# Side-chain swaps in a minibinder against a host attachment protein

The target, a host attachment protein from Pseudomonadota (possibly one domain of it): MGTLNFPEETFVVVATGREAKTFHVRSGALEHDGDWTPGHLADQGPSGKSPPEQSAQDSMEATFSKIIAEKLYDLAHKGAFERLILVADPETLGEIRPLLHQEVSDKIVLEQAKTLINSPVEDIEKSLAQ

The starting 79-residue minibinder: GARFRRWAANARLTIRSNRQIVREDLPSFLRKAGAGLLTGAEYRREAKEVRGQMKFLRQLKREFPENTAAYREEQRRAN

Computed backbone of the complex, before any changes:
Amino acid sequence: MGTLNFPEETFVVVATGREAKTFHVRSGALEHDGDWTPGHLADQGPSGKSPPEQSAQDSMEATFSKIIAEKLYDLAHKGAFERLILVADPETLGEIRPLLHQEVSDKIVLEQAKTLINSPVEDIEKSLAQ
Amino acid sequence: GARFRRWAANARLTIRSNRQIVREDLPSFLRKAGAGLLTGAEYRREAKEVRGQMKFLRQLKREFPENTAAYREEQRRAN
Repeated sequence: MGTLNFPEETFVVVATGREAKTFHVRSGALEHDGDWTPGHLADQGPSGKSPPEQSAQDSMEATFSKIIAEKLYDLAHKGAFERLILVADPETLGEIRPLLHQEVSDKIVLEQAKTLINSPVEDIEKSLAQ
Repeated sequence: GARFRRWAANARLTIRSNRQIVREDLPSFLRKAGAGLLTGAEYRREAKEVRGQMKFLRQLKREFPENTAAYREEQRRAN
């Protein structure tokens, strides 16, 4: 029996600058949905840019925040969720927030600037229940 | 109108984020660190997280300056 007080099917994204895990709230608990990685944009490499130097990693991380924002917009537009909880480490959350389309941001019911990607689901649930 | 209601809902989310960090996450870290409950690696990891959270709160203050009184109240209660 779960303890979360969010509507059924609330969509939950727990992210870092390198990956995200997604969940839905079902019966007051988190049910794992999927995983997102930069590999989802393998076809969108840095074509049309100057060849990057070794500092391209920072550019890649900013690109993942954009991937997340675009993925969320696609899902919101298709009606895949009506309520969103967004959790990410503080730096990633700060990068994602300004990139969100208003269709996504209008559906956010909770944000947490915390690194929870490697936490057991039970600990994620406790964080969201606070 | 709708733009104002959207702004206000977003501002409430940012006040809630500030409250969580100031009233829960930072005190929890300080308590564990002061009680010697963190290994060296755990301390470094958690300290980095808290520093990132403080930077995030500074960003929120710049984005929603009208929330300043609410942020000051949360800080007073955390002290």

The site comprises a target strand, Leu110 to Ala113, its flanking loops and a neighbouring helical surface bearing Pro90, Leu93 and Arg97. Binder helix 1 reaches from target Asp106 past Leu110 to Lys114. Helix 2 meets target Pro90 and Thr115 and rests its Phe56 against the helical surface.

All structures and outcomes here come from computation, with nothing measured at the bench. Each mutant is built from, and compared with, the best design so far, called the reference. Swaps always refer to the binder.

## 1. p.Trp7His and p.Leu26Ala

Neither helix 1 residue has a steady partner on the target. The mutant ranks far better and becomes the reference, carrying both swaps forward.

The binder shifts, and His7 lies against target Asp106. Binder Asn10 and Thr14 gain hydrogen bonds to the backbone of target Ile108 and Glu111, respectively, while some packing elsewhere is lost. Better seating along the strand may explain the gain, but neither swap can be credited alone.

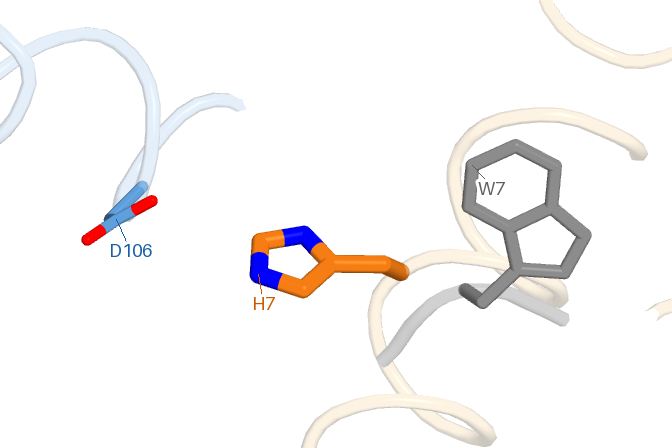
p.Trp7His near target Asp106, with the old binder overlaid on the new pose, the old side chain gray, the new one orange and target residues blue. Only one of the repeated predictions is pictured each time, with dashes for its possible hydrogen bonds; the text counts only contacts that most of the models share.

## 2. p.Arg19Ala and p.Gln20Asn

In helix 1, Arg19 makes no lasting contact and Gln20 only grazes target Gln130. The ranking hardly moves, so the reference stays. Ala19 and Asn20 are just as peripheral, which probably explains the indifference.

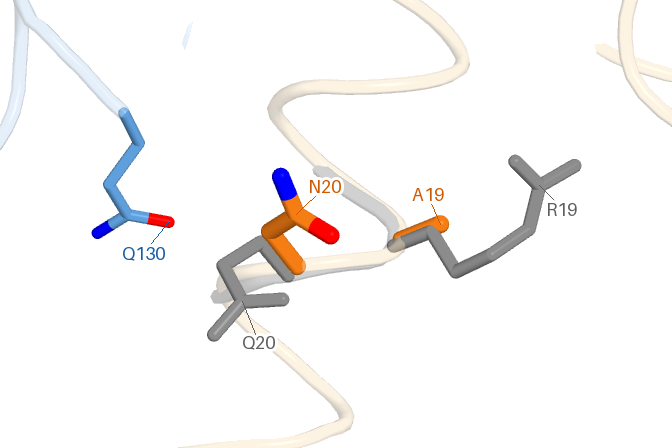
p.Arg19Ala and p.Gln20Asn with target Gln130.

## 3. p.His7Val and p.Gln59Ser

His7 rests on target Asp106, and Gln59 in helix 2 brushes target Arg97. This mutant ranks level with the reference and is not kept. Both contacts disappear, suggesting that neither contributes much.

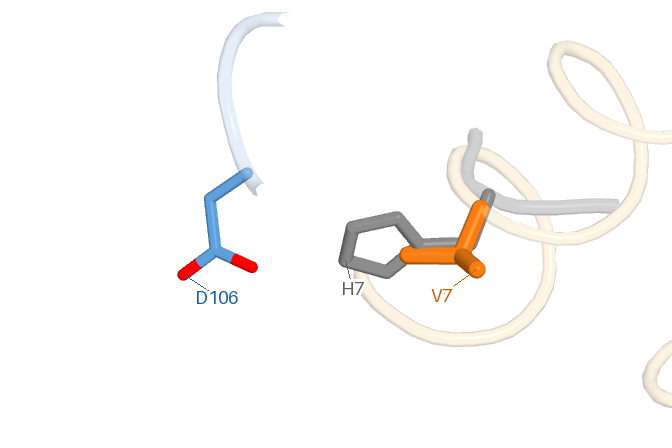
p.His7Val beside target Asp106.

## 4. p.Ser17His and p.Gln53Phe

Ser17 in helix 1 hydrogen-bonds to target Gln112. Gln53 in helix 2 sits against target Ala113 and bonds to its backbone. The result is a far poorer predicted binder.

His17 keeps its bond and adds packing against target Leu110, Leu128 and Gln130. Phe53 contacts target Pro90 and Ala113 but cannot bond to the backbone. Binder Glu49 also loses its hydrogen bonds to target Thr115, and binder Asp25 its salt bridge to target Lys114. Extra packing apparently cannot repay these polar losses.

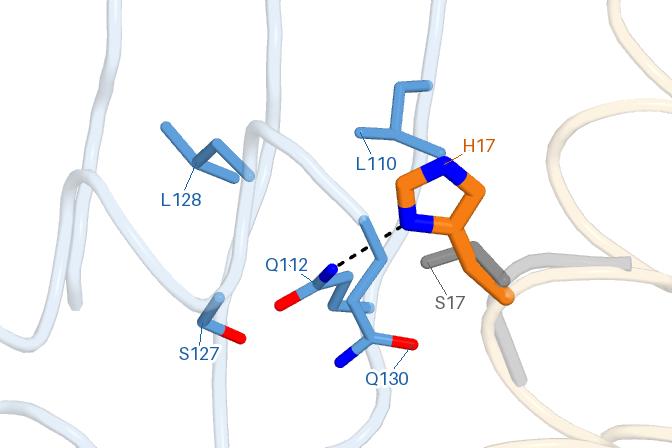
p.Ser17His among target Leu110, Gln112, Leu128 and Gln130.

## 5. p.Asn18Thr and p.Glu63Leu

Asn18 in helix 1 hydrogen-bonds to the backbone of target Glu111 and Ala113, while Glu63 in helix 2 forms a salt bridge with target Arg97. The mutant ranks far worse.

Thr18 only skims target Glu111, probably lacking the amide's reach, and uncharged Leu63 finds no partner. Either loss could be responsible.

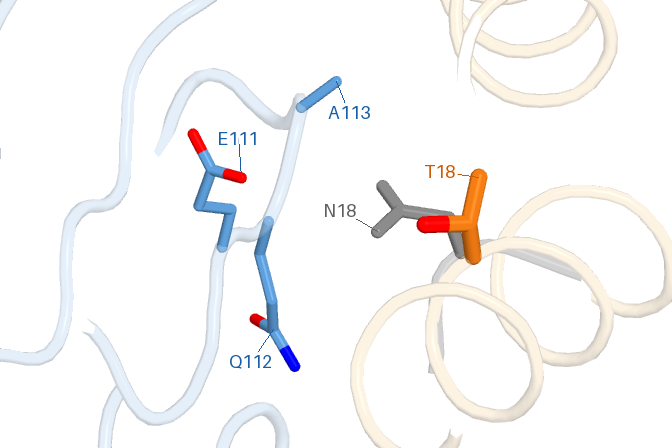
p.Asn18Thr opposite target Glu111, Gln112 and Ala113.

## 6. p.Leu13Val and p.Gln20Leu

Leu13 in helix 1 nestles against target Phe6 and Leu110, whereas Gln20 hardly reaches target Gln130. Together the swaps give a far poorer predicted binder.

The mutant cannot be placed reliably, so there are no new contacts to interpret. Shorter, β-branched valine may fit the hydrophobic patch badly, though Leu20 could share the blame.

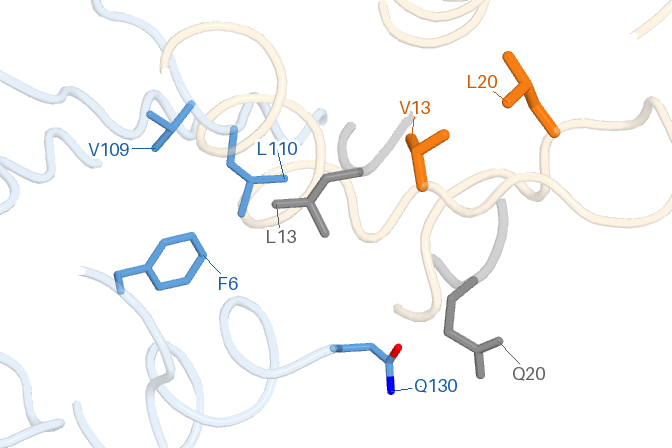
p.Leu13Val and p.Gln20Leu overlaid on the reference pose, with target Phe6, Val109, Leu110 and Gln130.

## 7. p.Arg3Tyr and p.Gln59Val

Arg3, early in helix 1, has no steady contact, and Gln59 lies at the fringe of target Arg97. The rank is essentially unchanged, and the reference stands. Tyr3 gains no partner, and Val59 remains marginal.

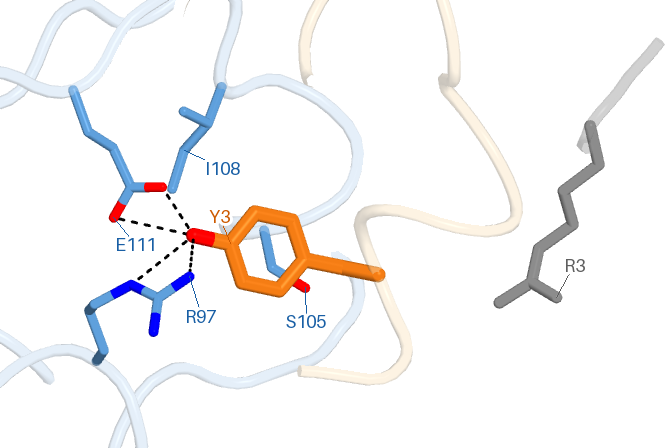
p.Arg3Tyr with target Arg97, Ser105, Ile108 and Glu111, the old binder overlaid on the new pose.

## 8. p.Arg3Leu and p.Gln59Ile

The unengaged Arg3 and Gln59, which grazes target Arg97, now both become aliphatic. The mutant ranks about the same and is set aside. Leu3 stays free and Ile59 merely brushes that arginine, so there seems little for hydrophobic groups to gain here.

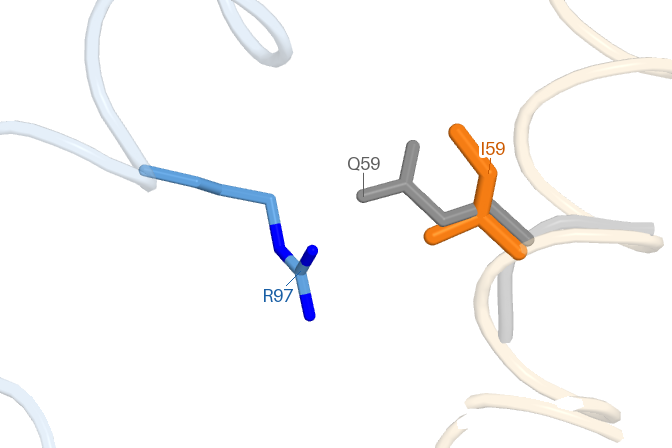
p.Gln59Ile near target Arg97.

## 9. p.Asp25Asn and p.Gln53Phe

Asp25 in helix 1 pairs with target Lys114, and Gln53 bonds to the backbone of target Ala113. This combination ranks far worse.

No dependable pose emerges. Asparagine lacks the charge for a salt bridge and phenylalanine lacks a hydrogen-bonding group, so lost polar anchoring is a plausible cause.

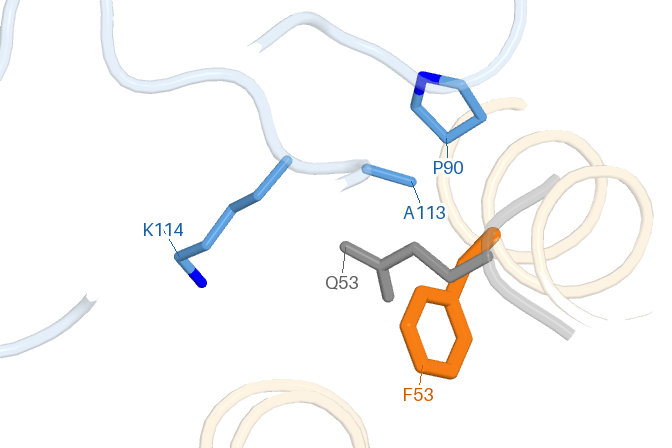
p.Gln53Phe overlaid on the reference pose, with target Pro90, Ala113 and Lys114.

## 10. p.Arg6Gln and p.Gln53Arg

Arg6 in helix 1 and Gln53 both hydrogen-bond to target backbone, at Asp106 and Ala113 respectively. The mutant is a far poorer predicted binder.

Gln6 disengages, while Arg53 keeps both bond and packing at target Ala113. However, binder Asp25 loses its salt bridge and binder Glu49 its packing against target Thr115. The longer, charged arginine may unsettle this region, although the loss at position 6 could also matter.

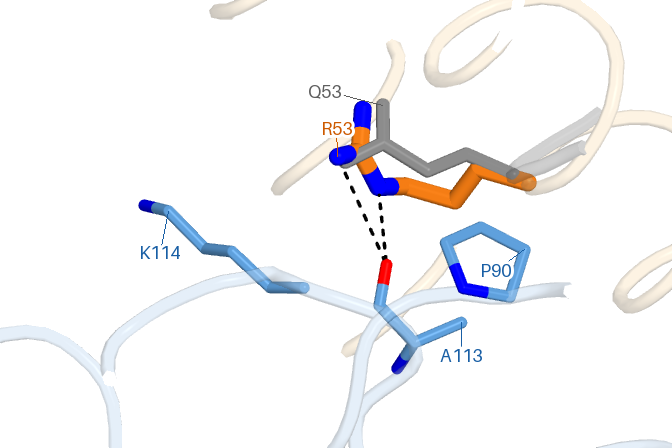
p.Gln53Arg with target Pro90, Ala113 and Lys114.

## 11. p.Gln20Asn and p.Pro65Arg

Gln20 lightly touches target Gln130, and Pro65 in helix 2 has no steady contact. The mutant ranks better, and both swaps enter the new reference.

Asn20 now settles against target Gln130, while Arg65 remains outside the interface. Asn20 brought no gain alongside Ala19 in mutant 2, so its context seems to matter. Replacing proline might also favor the helix, but the contacts do not settle the cause.

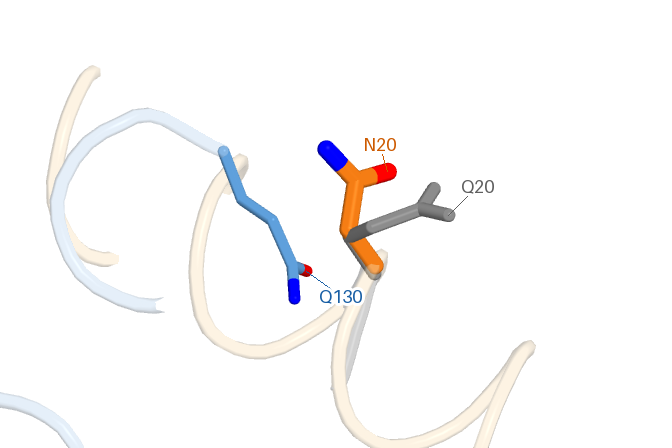
p.Gln20Asn beside target Gln130.

## 12. p.Asn18Gln and p.Gly52Val

Asn18 bonds to the backbone of target Glu111 and Ala113, and Gly52 in helix 2 just reaches target Pro90. With the ranking about even, the reference holds.

Gln18 retains the bond to target Ala113, and Val52 leans on target Pro90. Binder Arg16 and Lys48 pick up target Gln130 and Glu91, respectively, while binder Gln53 loses its packing. Gains and losses may cancel.

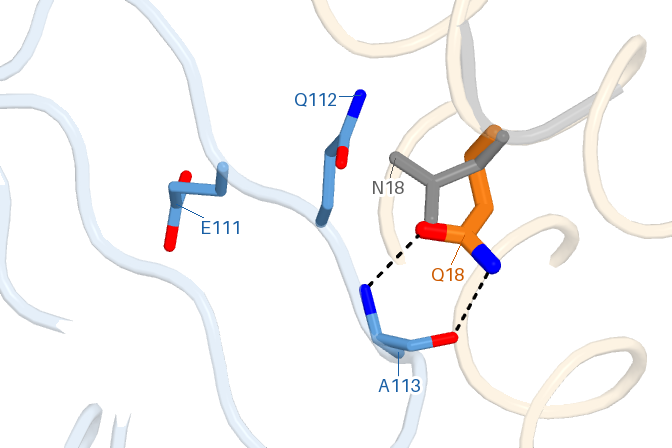
p.Asn18Gln opposite target Glu111, Gln112 and Ala113.

## 13. p.Ile21His and p.Glu49Trp

Ile21 in helix 1 lies across target Gln112 and Lys114. Glu49 in helix 2 contacts target Pro90 and hydrogen-bonds to the backbone and side chain of target Thr115. The mutant ranks far worse.

His21 keeps the same neighbours, but Trp49 makes only glancing contact, and binder Gln53 loses its packing on target Ala113. The likeliest cause is the missing carboxylate, whose role as an acceptor an indole cannot fill.

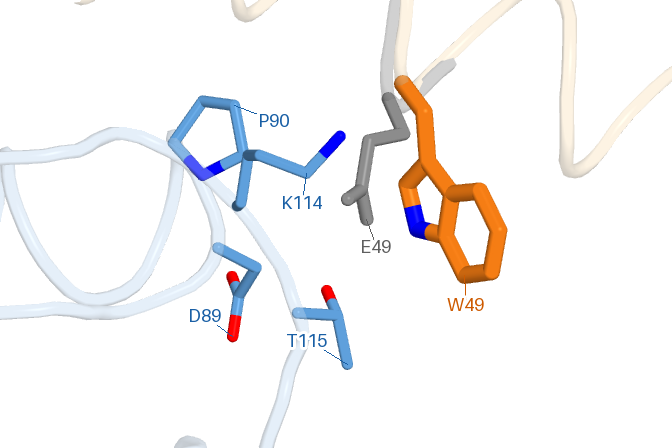
p.Glu49Trp with target Asp89, Pro90, Lys114 and Thr115.

## 14. p.Ala11Ser and p.Arg23Lys

Neither of these helix 1 residues engages the target steadily. The mutant ranks alongside the reference and is not adopted. Ser11 and Lys23 are equally uninvolved, as expected of mild changes outside the interface.

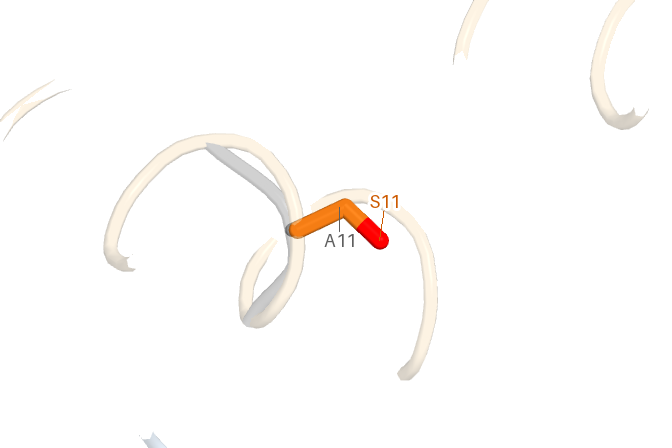
p.Ala11Ser, with no target residue near enough to draw.

## 15. p.Asn10His and p.Glu63Asp

Asn10 in helix 1 sits against target Val109, and Glu63 pairs with target Arg97. Predicted binding is much the same, leaving the reference in place.

His10 keeps the packing and bonds to the backbone of target Ile108, while the shorter Asp63 loses the salt bridge. Either that bridge is dispensable or the new bond compensates.

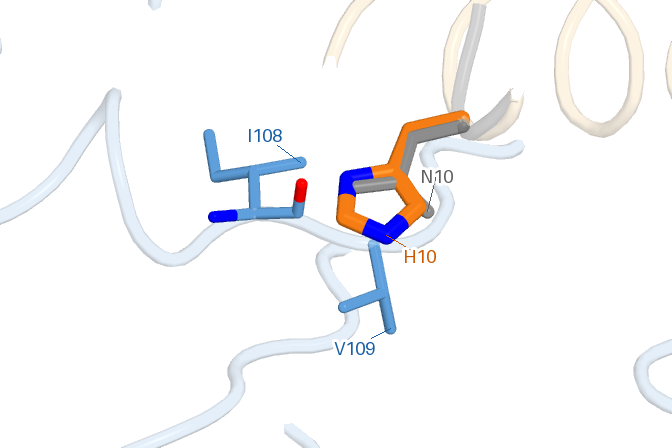
p.Asn10His beside target Ile108 and Val109.

## 16. p.His7Trp and p.Glu24Asp

His7, which contacts target Asp106, returns to its starting identity, and Glu24, which grazes target Gln130 from helix 1, is shortened. The mutant ranks about the same, and the reference is retained.

Trp7 has no steady contact and Asp24 stays marginal. This suggests that the histidine's contact alone does not explain the gain in mutant 1.

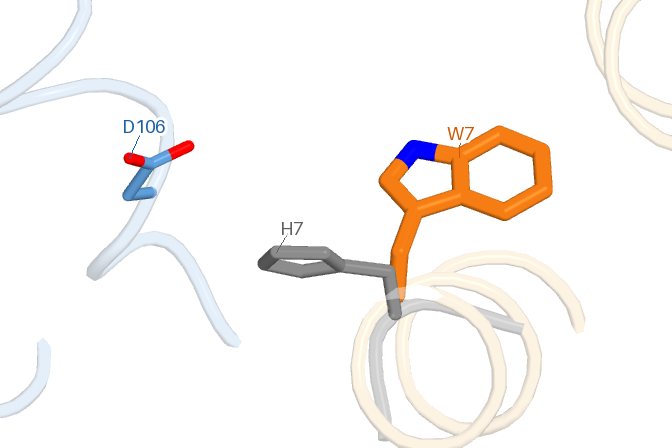
p.His7Trp near target Asp106.

## 17. p.Glu24Leu and p.Asp25Glu

Glu24 skims target Gln130, while Asp25 forms the salt bridge to target Lys114. An equivalent predicted binder results, and neither swap is kept. Leu24 remains peripheral and Glu25 preserves the bridge, so charge seems to matter more than length at position 25.

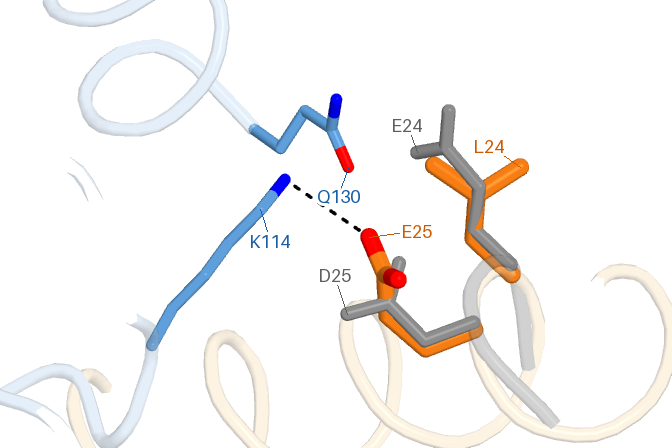
p.Glu24Leu and p.Asp25Glu with target Lys114 and Gln130.

## 18. p.Arg3Glu and p.Leu13Ile

In the current reference, Arg3 forms a salt bridge with target Asp106, and Leu13 rests on target Phe6 and Leu110. The rank scarcely changes, so the reference stays.

Glu3 puts a like charge near target Asp106, and Ile13 only brushes target Val109 and Leu110. These poorer-looking contacts do not explain the level result.

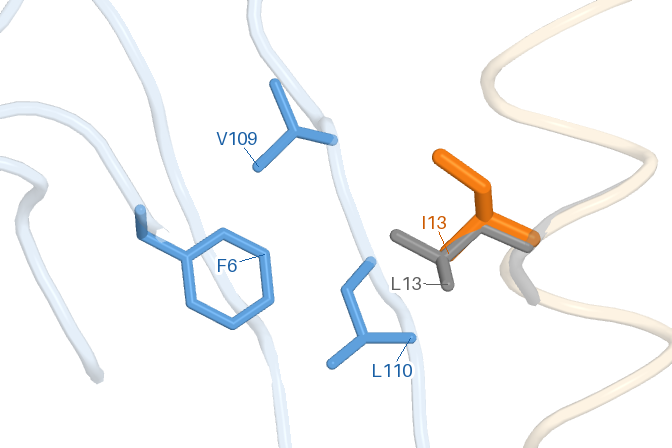
p.Leu13Ile with target Phe6, Val109 and Leu110.

## 19. p.Asn18Val and p.Ile21Phe

Asn18 bonds to the target strand's backbone, and Ile21 covers target Gln112 and Lys114. This mutant ranks far worse.

Neither new residue holds a contact, and the binder shifts. Binder Arg6 and Leu13 regain contacts seen at the start, while Arg3, His7 and Asn10 lose theirs. Valine's side chain cannot hydrogen-bond and phenylalanine may be too bulky, so either could unseat helix 1.

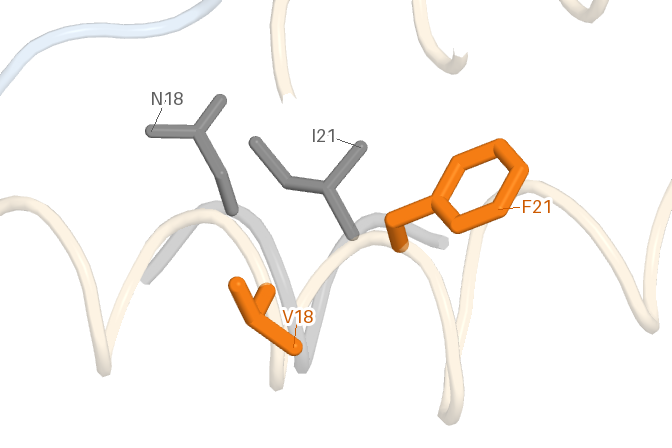
p.Asn18Val and p.Ile21Phe, the old binder overlaid on the new pose, with no target residue near enough to draw.

## What this target wants

The best design is mutant 11, which carries p.Trp7His, p.Gln20Asn, p.Leu26Ala and p.Pro65Arg. It ranks far better than the start, and its interface is predicted with confidence.

Its sequence: GARFRRHAANARLTIRSNRNIVREDAPSFLRKAGAGLLTGAEYRREAKEVRGQMKFLRQLKREFRENTAAYREEQRRAN

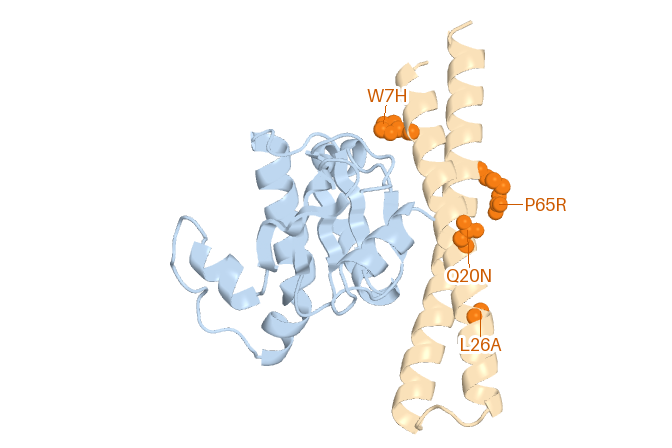
The final complex, with the target pale blue, the binder pale orange and side chains that differ from the start as orange spheres.

The predictions favor a binder that hydrogen-bonds along the target from Glu111 to Thr115. On the binder, that means an amide at 18, glutamine at 53 and glutamate at 49, supported by Thr14 and Ser17, with either acid at 25 facing target Lys114. Binder Leu13, Ile21 and the unvaried Phe56 supply hydrophobic packing. Because the swaps came in pairs, these assignments are inferences.

Binder positions 3, 7, 24 and 59 tolerate varied side chains. The predictions argue against threonine or valine at 18, phenylalanine or arginine at 53, tryptophan at 49, and valine at 13 combined with leucine at 20. Above all, they favor keeping hydrogen bonds to the target's backbone over adding bulk.